Mutating a nanobody against a bacterial YbjN domain-containing protein

Target sequence, possibly one domain of the full protein: MNNLLWDLVAVTTTSWAADADSGVVWAGEFDGRRGVRLVQDCRDATTVWFETGDITLRFDAHLFGRTDDVDLQRRFLKFNHKSWPVAVSFDRREDVYLTGRIPAAAVDADMLGVIVGAIHDGVERLFPHCLAAARRGRETSR

Starting nanobody (VHH) binder: QVQLQESGGGLVQPGGSLRLSCAASGTSSIISLMGWYRQAPGKERELVASIWLDYYTGYAESVEGRFTISRDNVKNTLYLQMNSLKPEDTAMYYCRDIARGSWGQGTQVTVSS

The predicted pose of the binder on its target:
Amino acid sequence: MNNLLWDLVAVTTTSWAADADSGVVWAGEFDGRRGVRLVQDCRDATTVWFETGDITLRFDAHLFGRTDDVDLQRRFLKFNHKSWPVAVSFDRREDVYLTGRIPAAAVDADMLGVIVGAIHDGVERLFPHCLAAARRGRETSR
Amino acid sequence: QVQLQESGGGLVQPGGSLRLSCAASGTSSIISLMGWYRQAPGKERELVASIWLDYYTGYAESVEGRFTISRDNVKNTLYLQMNSLKPEDTAMYYCRDIARGSWGQGTQVTVSS
């Protein structure tokens, strides 16, 4: 754990949660990670989790459950072609996440803002397609 | 009780430019989490551009490099500069205060020869 990086993340996320105009409704910690919850239009909200390491800052947010829809998966790959600092990925259970990592030495408050903003925007753009794909799967398997 | 009013739409030729404005009223606070959306006839509303505080701006792939979102914190006004306009940009454009869930009433952009 990088204590200086942890303190930066904690102070920055706390300041957003204290700002009524930020759209951040919660900041806190759980199981060695720092979380921040930001309101969304396409769904209620997204929680971004930060994990501070000695070499990297890691961050993720859950996007959707598992999908076998090929067109949706192609959309994820097209999103990844231009996206930074996050990309769409599957976890071990094949749930869909927006994830990334950057060098710990590159992190300041502005970079944390870029990370959260990029995740928020990615969810707004991708989540409706995830819902549409799930609806198509239910209709075809009946 | 935030109220949003879009302006700056109109008829323009392909390759032309327009600047949309979204004035916020009913609050003295800076509106920090905002977006421009558009809806063409027969299509679903889509997010065109977003802005969060002074940290992040994001764009739909179809407009990236041509459109620029910006904000004047003194006037509490959101802008969308639209350059190199194409017929497929024709739509009703809406601004939204995403944190509060408020929508503007929309301004029409028509790109036609």
């Amino acid at each position: 754990m990088n204590n200086l990086l942890w303190d930066l993340v904690a102070v920055t996320t706390t300041s957003w949660a204290a700002d009524a105009d930020s759209g951040v409704v919660w900041a806190g910690e759980f199981d060695g990670r720092r979380g921040v919850r930001l309101v969304q239009d396409c769904r209620d909200a997204t929680t971004v989790w930060f994990e501070t390491g000695d070499i990297t800052l890691r961050f993720d947010a859950h996007l959707f459950g598992r999908t076998d829809d090929v067109d949706l998966q192609r959309r994820f790959l097209k999103f990844n072609h231009k996206s930074w600092p996050v990309a769409v990925s599957f976890d071990r259970r094949e749930d869909v996440y927006l994830t990334g990592r950057i060098p710990a030495a590159a992190v300041d408050a502005d970079m944390l803002g870029v990370i959260v903003g990029a995740i928020h925007d990615g969810v707004e753009r991708l989540f409706p397609h995830c819902l549409a794909a799930a609806r198509r799967g239910r209709e075809t398997s009946r | 009780q935030v109220q949003l009013q879009e302006s700056g739409g109109g008829l323009v030729q392909p390759g032309g430019s327009l600047r949309l404005s979204c004035a916020a009223s009913g609050t003295s606070s800076i509106i920090s989490l905002m977006g421009w959306y558009r809806q063409a006839p027969g299509k679903e509303r889509e997010l065109v551009a977003s802005i969060w505080l002074d940290y992040y701006t994001g764009y739909a792939e179809s407009v990236e490099g041509r459109f620029t979102i910006s904000r004047d914190n003194v006037k509490n006004t959101l802008y969308l500069q639209m350059n190199s306009l194409k017929p497929e940009d024709t739509a009703m454009y809406y601004c939204r205060d995403i944190a509060r869930g408020s929508w503007g009433q929309g301004t029409q952009v028509t790109v036609s020869s």

The site combines helical target residues, including Trp16 and a stretch from Ala109 to Arg125, with strand residue Leu38 and loops carrying Asp21, Ser22 and Asp41. At the start, the binder's CDR1 lies by the target's Asp21, CDR2 runs along the helical stretch, and CDR3 reaches Asp21, Asp41 and His120. Numbering is sequential along each chain and follows no antibody scheme.

All structures and binding outcomes here are computed predictions, with no experiment behind them. Each trial mutates the parent sequence, meaning the best binder so far, and is compared with it.

Trial 1. Mutating isoleucine 30 to valine and isoleucine 31 to asparagine, both in CDR1, is predicted to strengthen binding. Ile30 grazes the target's Asp21, whereas Val30 has no lasting contact; Asn31 now brushes Asp21, which Ile31 did not. The binder's Ser29 loses its hydrogen bond to Asp21, but its Leu33 gains a backbone-to-backbone one, and its Leu53 settles against the target's Asp21 and Ser22. A polar residue may suit this acidic loop better. Both mutations enter the parent sequence.

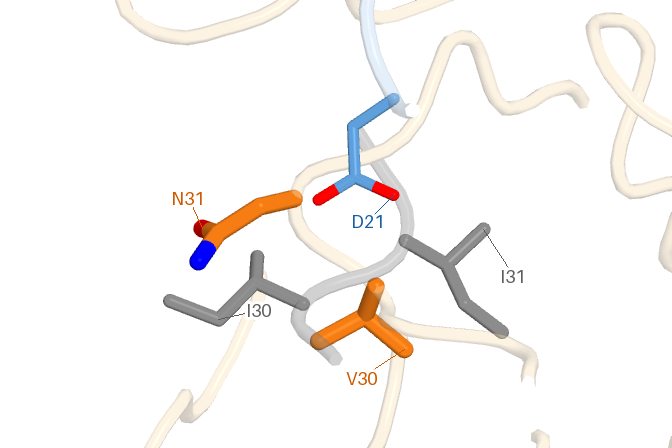
Isoleucine 30 to valine and isoleucine 31 to asparagine, with the old binder laid onto the new pose, old side chains gray, new ones orange and the target's Asp21 blue. Dashes in these pictures mark polar contacts in a single prediction; the discussion ignores those that don't recur across predictions.

Trial 2. With serine 32 to histidine in CDR1 and tyrosine 59 to lysine in CDR2, the modelled interaction gets much weaker. Ser32 hydrogen-bonds to the backbone of the target's Asp21. His32 still bonds to that residue, but the binder's Leu33 and Leu53 lose their hold on it, perhaps displaced by the larger ring. Lys59 makes a backbone hydrogen bond to the target's Arg125, which Tyr59 only grazed. Either mutation could be responsible, and neither is kept.

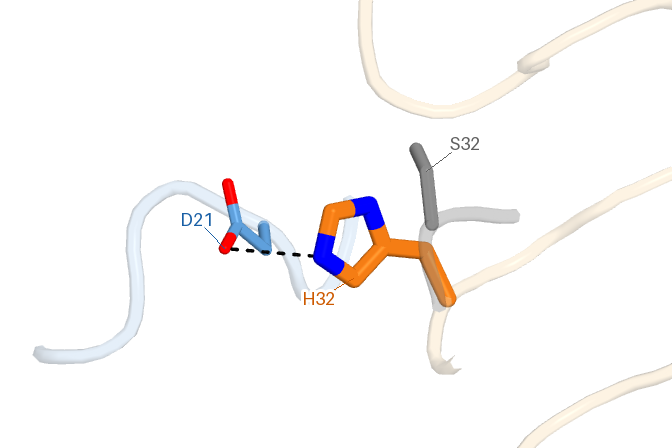
Serine 32 to histidine, beside the target's Asp21.

Trial 3. Serine 50 to aspartate and tyrosine 56 to leucine, both in CDR2, make the nanobody far less likely to bind, by the model. In the parent sequence, Ser50 hydrogen-bonds to the target's Asp121, and Tyr56 covers its Gly117, Ala118 and Asp121. The variant has no reliable placement. Charge repulsion from Asp121 and loss of the flat ring are both plausible causes, and the pair is dropped.

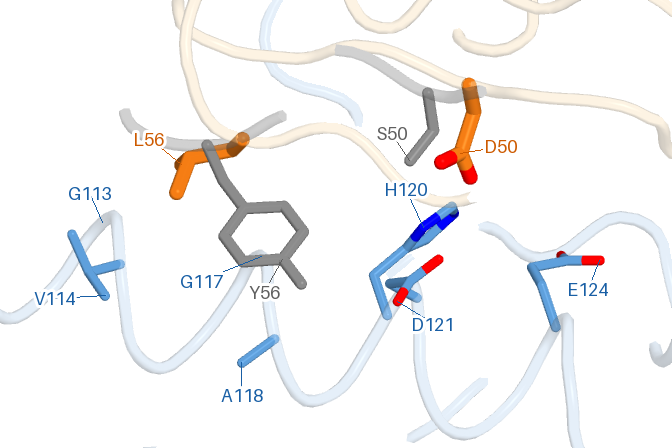
Tyrosine 56 to leucine and serine 50 to aspartate, near the target's Gly117, Ala118 and Asp121.

Trial 4. Changing valine 30 to isoleucine leaves predicted binding essentially unchanged. Neither side chain keeps a contact with the target. Because this undoes just one mutation from trial 1, the earlier gain probably comes from the binder's Asn31. Val30 stays.

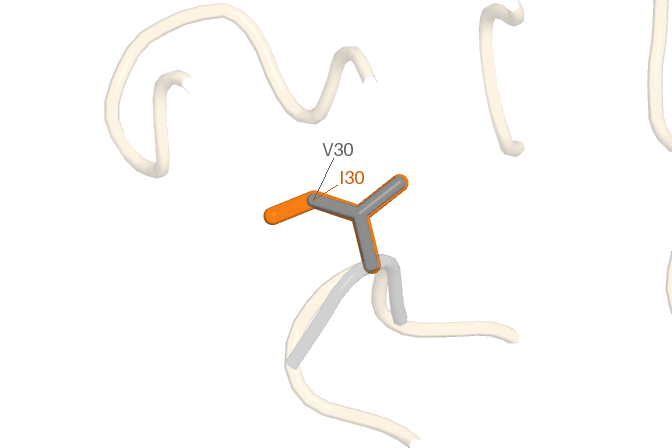
Valine 30 to isoleucine, with no target residue close enough to draw.

Trial 5. Tyrosine 55 to phenylalanine and glycine 58 to valine, in CDR2, are predicted to weaken binding sharply. Tyr55 hydrogen-bonds to the target's Trp16 and rests against Trp16, Asp110 and Gly113, while the binder's Gly58 skims the target's Asp121 and Arg125. Phenylalanine lacks the hydroxyl, and valine adds bulk where room may be scarce. The variant cannot be positioned with confidence, the causes cannot be separated, and the parent sequence stands.

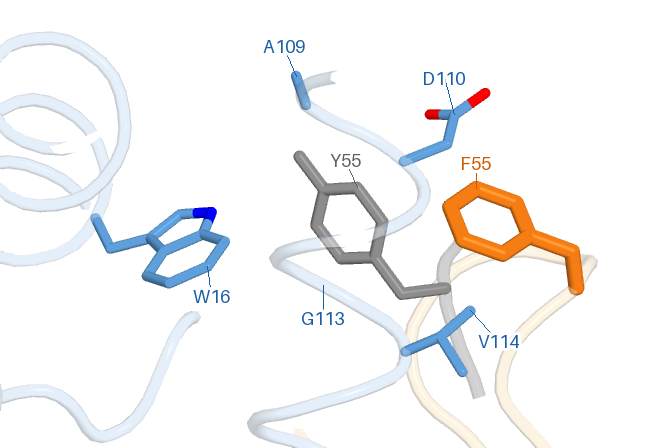
Tyrosine 55 to phenylalanine, with the variant laid onto the earlier pose by the target's Trp16, Asp110 and Gly113.

Trial 6. For tyrosine 55 to leucine alone, the modelled interaction gets weaker. Leu55 still meets the target's Asp110 and Gly113 but neither bonds to nor touches Trp16. Packing also lapses between the binder's Leu47, Leu53 and Ile98 and the target's Arg125, Asp21 and His120, respectively. The ring and hydroxyl together seem to anchor the loop, so Tyr55 remains.

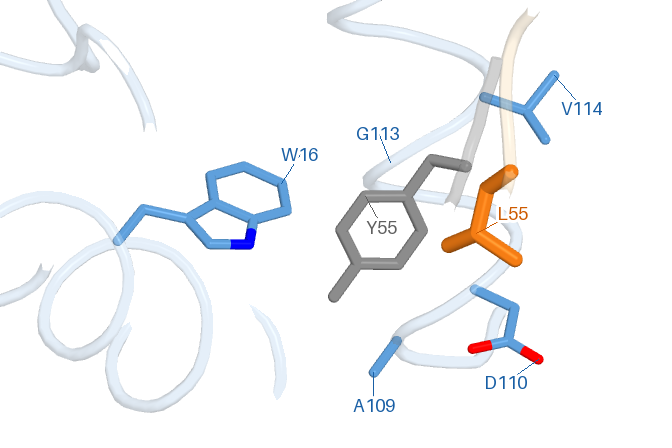
Tyrosine 55 to leucine, near the target's Trp16, Asp110 and Gly113.

Trial 7. Mutating leucine 53 to glycine in CDR2 is predicted to weaken binding greatly. Leu53 leans on the target's Asp21 and Ser22, and glycine has no side chain to do so. The binder's Tyr56 and Tyr59 gain hydrogen bonds to the target's Asp121 and Arg125, but the binder's Ser50 loses its bond to Asp121 and its framework Leu47 lets go of Arg125. Lost packing and a looser loop may shift the whole binder. Leu53 is retained.

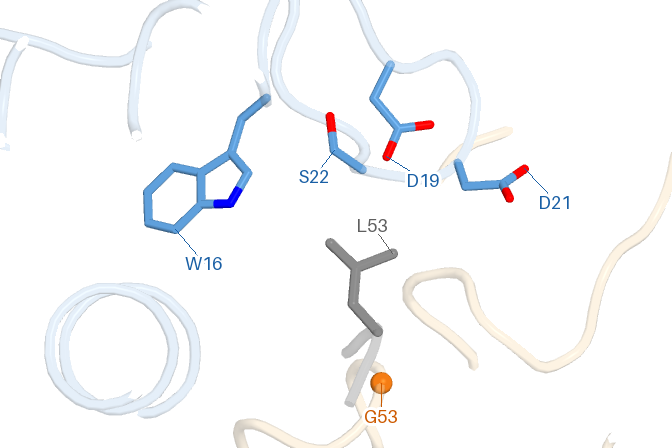
Leucine 53 to glycine, facing the target's Asp21 and Ser22.

Trial 8. Combining tyrosine 55 to leucine with tyrosine 59 to tryptophan makes the nanobody much less likely to bind, by the model. Leu55 again misses the target's Trp16, and Trp59 bonds through its backbone to the target's Arg125. The binder's Glu64 gains a salt bridge to the target's Lys82, and its Tyr56 a hydrogen bond to Asp121, yet its Leu47 and Ser50 disengage as in trial 7. The drop exceeds that of Leu55 alone, suggesting that Trp59 adds a cost. Both are discarded.

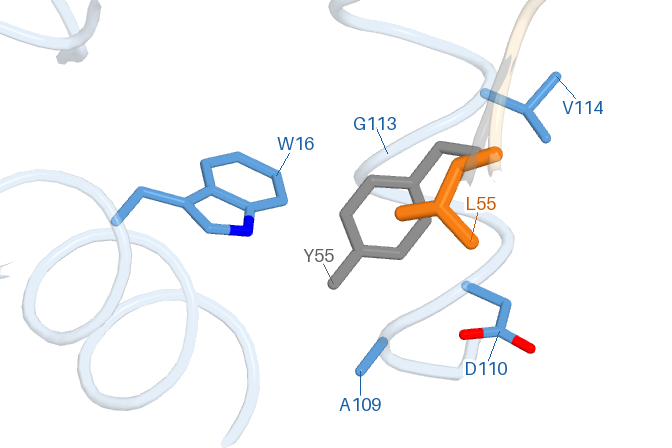
Tyrosine 55 to leucine, with the target's Trp16, Asp110 and Gly113.

Trial 9. After glycine 58 to leucine, the modelled interaction is far weaker. Gly58 passes close to the target's Asp121 and Arg125, while the Leu58 variant finds no dependable arrangement. This position may lack room for a side chain or need glycine's backbone freedom, and either would also fit the valine in trial 5. Gly58 stays.

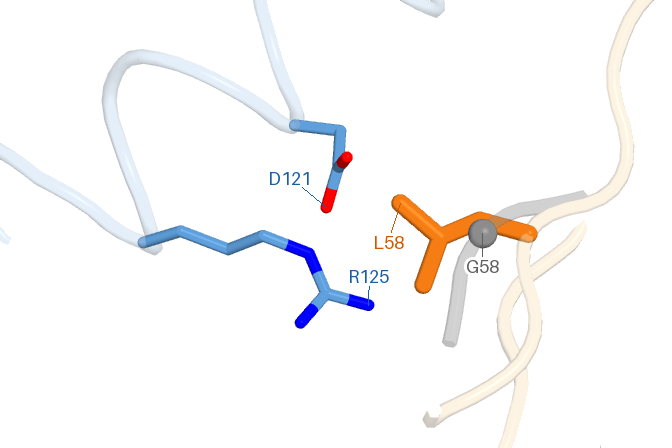
Glycine 58 to leucine, next to the target's Asp121 and Arg125.

Trial 10. Serine 29 to leucine in CDR1 and tyrosine 56 to arginine are predicted to weaken binding severely. Ser29 only brushes the target's Asp21, whereas Tyr56 lies across the target's helix. Arginine might be expected to pair with the target's Asp121, but no trustworthy complex emerges. Losing the ring is the likelier cause, though Leu29 is not tested alone. Neither carries forward.

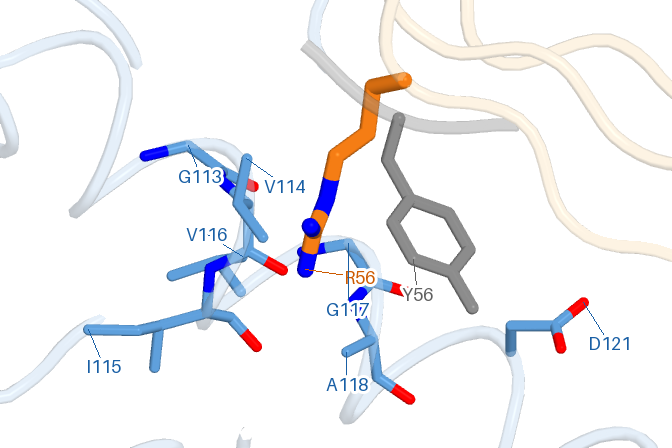
Tyrosine 56 to arginine, with the variant laid onto the earlier pose by the target's Gly117, Ala118 and Asp121.

Trial 11. With tyrosine 55 to threonine and tyrosine 56 to lysine, the nanobody is far less likely to bind, by the model. Both rings that covered the target's surface from Trp16 to Asp121 are gone, and the variant's placement is uncertain. Threonine's hydroxyl is probably too close to the backbone to reach Trp16, and lysine offers no flat face. The tyrosines remain.

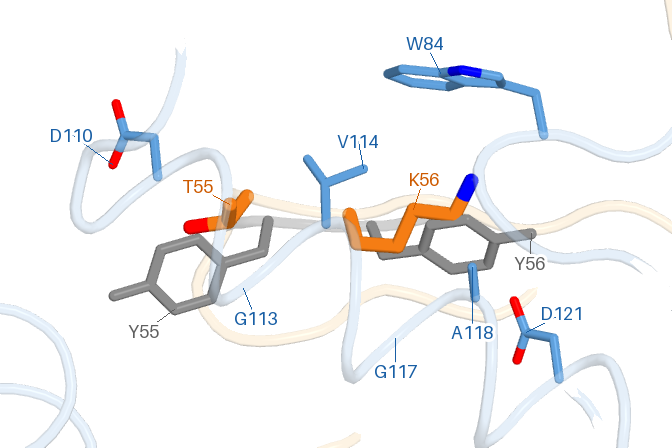
Tyrosine 56 to lysine and tyrosine 55 to threonine, near the target's Asp110, Gly113, Gly117 and Asp121.

Trial 12. Asparagine 31 to glutamine and tyrosine 55 to arginine leave the modelled interaction much weaker. Gln31 grazes the target's Asp21 just as Asn31 does. Arg55 forms a salt bridge with the target's Asp110, hydrogen-bonds to the Ala109 backbone and still touches Gly113, but it abandons Trp16. The binder's Leu47 and Ser50 again lose their partners. A new charge pair apparently cannot replace the Trp16 contact, although Gln31 may contribute to the drop. Both are set aside.

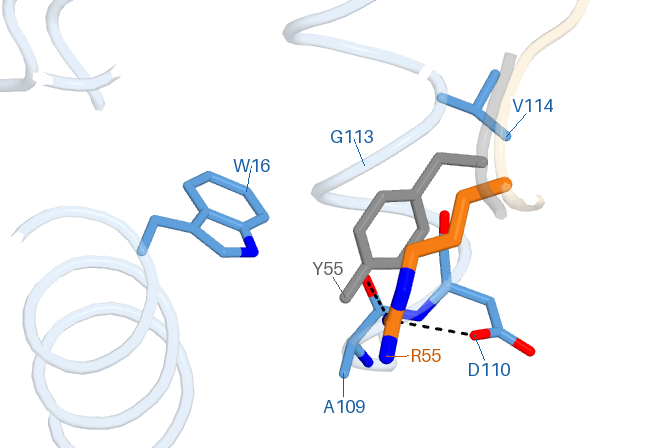
Tyrosine 55 to arginine, near the target's Trp16, Ala109, Asp110 and Gly113.

Trial 13. Tryptophan 52 to valine, in CDR2, is predicted to weaken binding substantially. Trp52 nestles among the target's Trp16, Leu38, Gly113 and Val116 and hydrogen-bonds to the Ser22 backbone. Val52 instead touches the target's Gly117 and His120. The binder's Leu53 picks up the target's Trp16 and Val116, while the binder's Leu47 and Ser50 come loose. Valine seems too small for this hydrophobic hollow and has no side-chain donor, so Trp52 is kept.

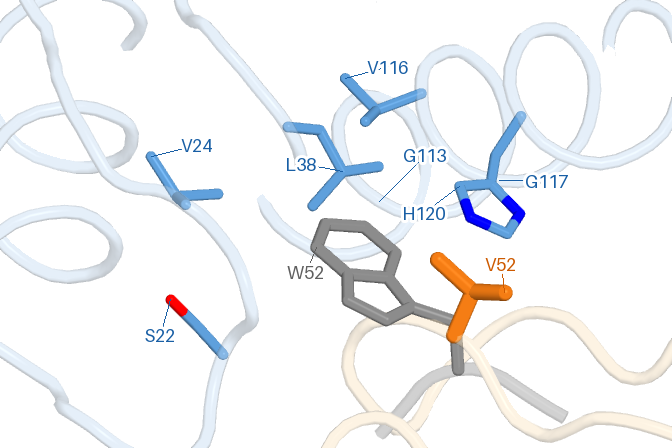
Tryptophan 52 to valine, among the target's Ser22, Leu38, Val116, Gly117 and His120.

Trial 14. On its own, tyrosine 56 to methionine makes the modelled interaction far weaker. Met56 keeps the target's Gly117 but loses Ala118 and Asp121, and the binder's Leu47 and Ser50 detach once more. Small glycine and alanine residues leave a shallow helix surface that probably favors a broad ring, consistent with the leucine, arginine and lysine variants. The parent sequence is unchanged.

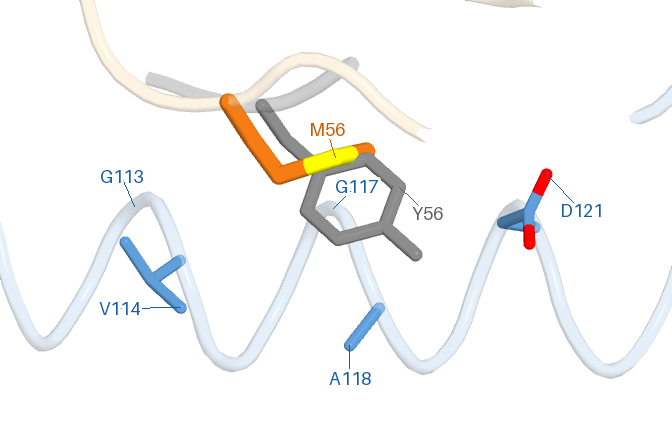
Tyrosine 56 to methionine, over the target's Gly117, Ala118 and Asp121.

Trial 15. Leucine 33 to methionine in CDR1 and arginine 96 to tryptophan in CDR3 make the nanobody much less likely to bind, by the model. Met33 still meets the target's His120 but lacks the backbone bond to Asp21. Trp96 touches the target's Asp41 without arginine's salt bridge. The binder's Ser32, Leu47 and Trp52 also lose contacts. The missing charge pair may matter, but the mutations are not separated, and both are dropped.

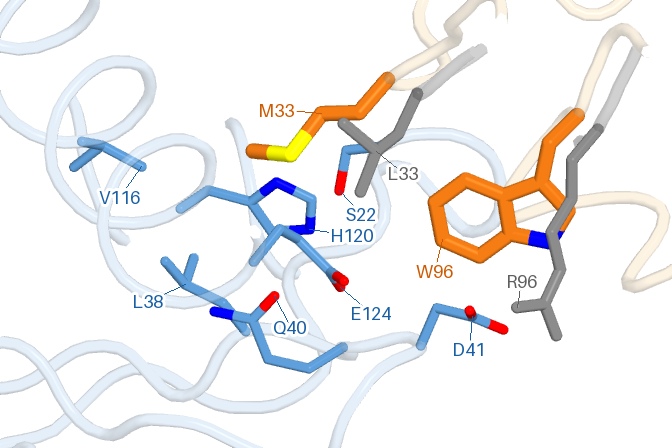
Leucine 33 to methionine and arginine 96 to tryptophan, near the target's Leu38, Asp41 and His120.

Trial 16. Isoleucine 98 to tyrosine, in CDR3, is predicted to strengthen binding. Ile98 reaches only the target's His120, whereas Tyr98 spans Asp41, His120 and Glu124. The binder's framework Tyr37 gains a hydrogen bond to Glu124, though its Leu53 slips off the target's Asp21. A longer, polar-tipped ring appears to fill this charged patch better. Tyr98 joins the parent sequence.

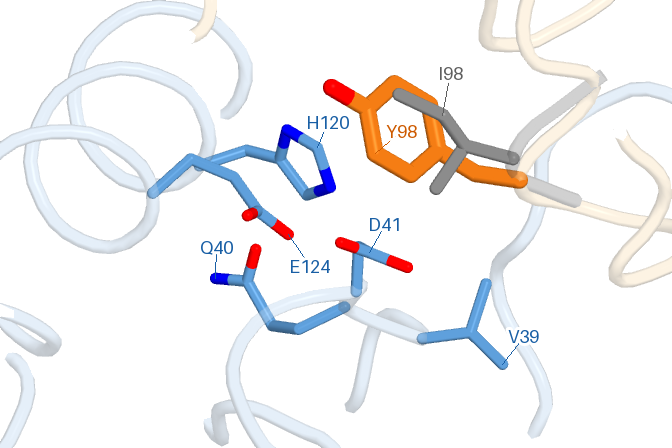
Isoleucine 98 to tyrosine, between the target's Asp41, His120 and Glu124.

Trial 17. With asparagine 31 to serine and leucine 53 to phenylalanine, the modelled interaction gets stronger. Ser31 sits against the target's Asp21, which Asn31 only brushed, and Phe53 takes over leucine's contact with the target's Ser22. The backbone-to-backbone bond with Asp21 moves from the binder's Leu33 to its Ser32, which gives up its earlier contacts there. The smaller serine may let CDR1 approach more closely, but the credit cannot be divided. Both carry forward.

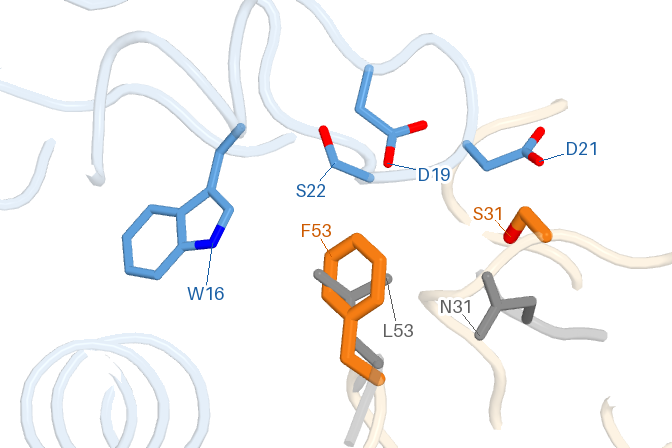
Leucine 53 to phenylalanine and asparagine 31 to serine, by the target's Asp21 and Ser22.

Trial 18. Phenylalanine 53 to tryptophan makes no appreciable difference to predicted binding. Trp53 keeps the contact with the target's Ser22 and extends to Asp19. This position seems to need a substantial side chain, with little return beyond phenylalanine's size. Phe53 stays.

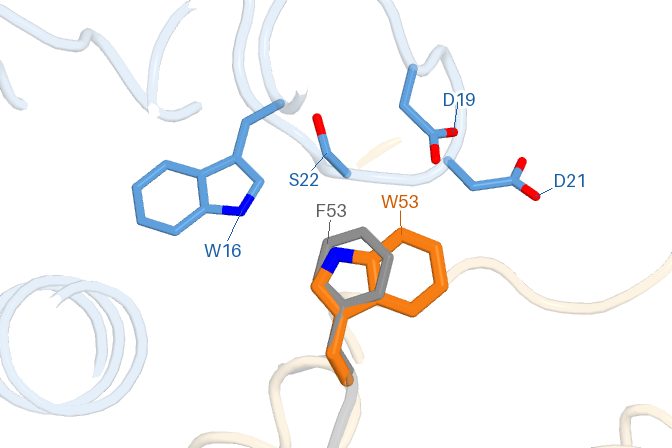
Phenylalanine 53 to tryptophan, near the target's Asp19 and Ser22.

The best design is the one from trial 17, carrying Val30, Ser31, Phe53 and Tyr98. Its interface is modelled with confidence, and it is predicted to bind far more strongly than the starting nanobody.

Final sequence: QVQLQESGGGLVQPGGSLRLSCAASGTSSVSSLMGWYRQAPGKERELVASIWFDYYTGYAESVEGRFTISRDNVKNTLYLQMNSLKPEDTAMYYCRDYARGSWGQGTQVTVSS

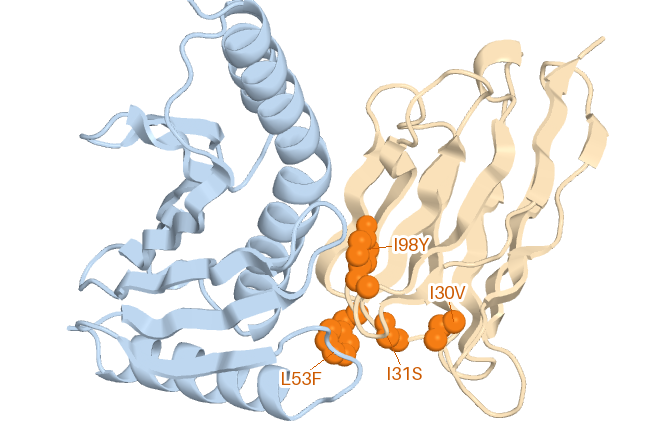
The whole final complex, with the target pale blue, the binder pale orange and side chains that differ from the start as orange spheres.

Against this target, the predictions favor an aromatic CDR2. The binder's Trp52 fills the hollow by the target's Trp16, Leu38 and Val116, its Tyr55 bonds to Trp16, and its Tyr56 lies flat over Gly117 and Ala118. Binder position 53 does best with bulk against the target's Ser22, and position 58 with glycine.

Around that core, the predictions favor a small polar residue at binder position 31 beside the target's Asp21, and tyrosine at 98 across Asp41, His120 and Glu124; valine and isoleucine serve equally at 30. The best design also keeps salt bridges from the binder's Arg96, Arg100 and Glu61 to the target's Asp41, Asp21 and Lys82, though none is tested alone.

The modelled outcomes argue against replacing the rings at binder positions 52, 55 and 56 with aliphatic or charged side chains, even when a salt bridge results. They also discourage changes that pull the binder's Ser50 from the target's Asp121 and its Leu47 from Arg125, a pattern that repeatedly accompanies much weaker predicted binding.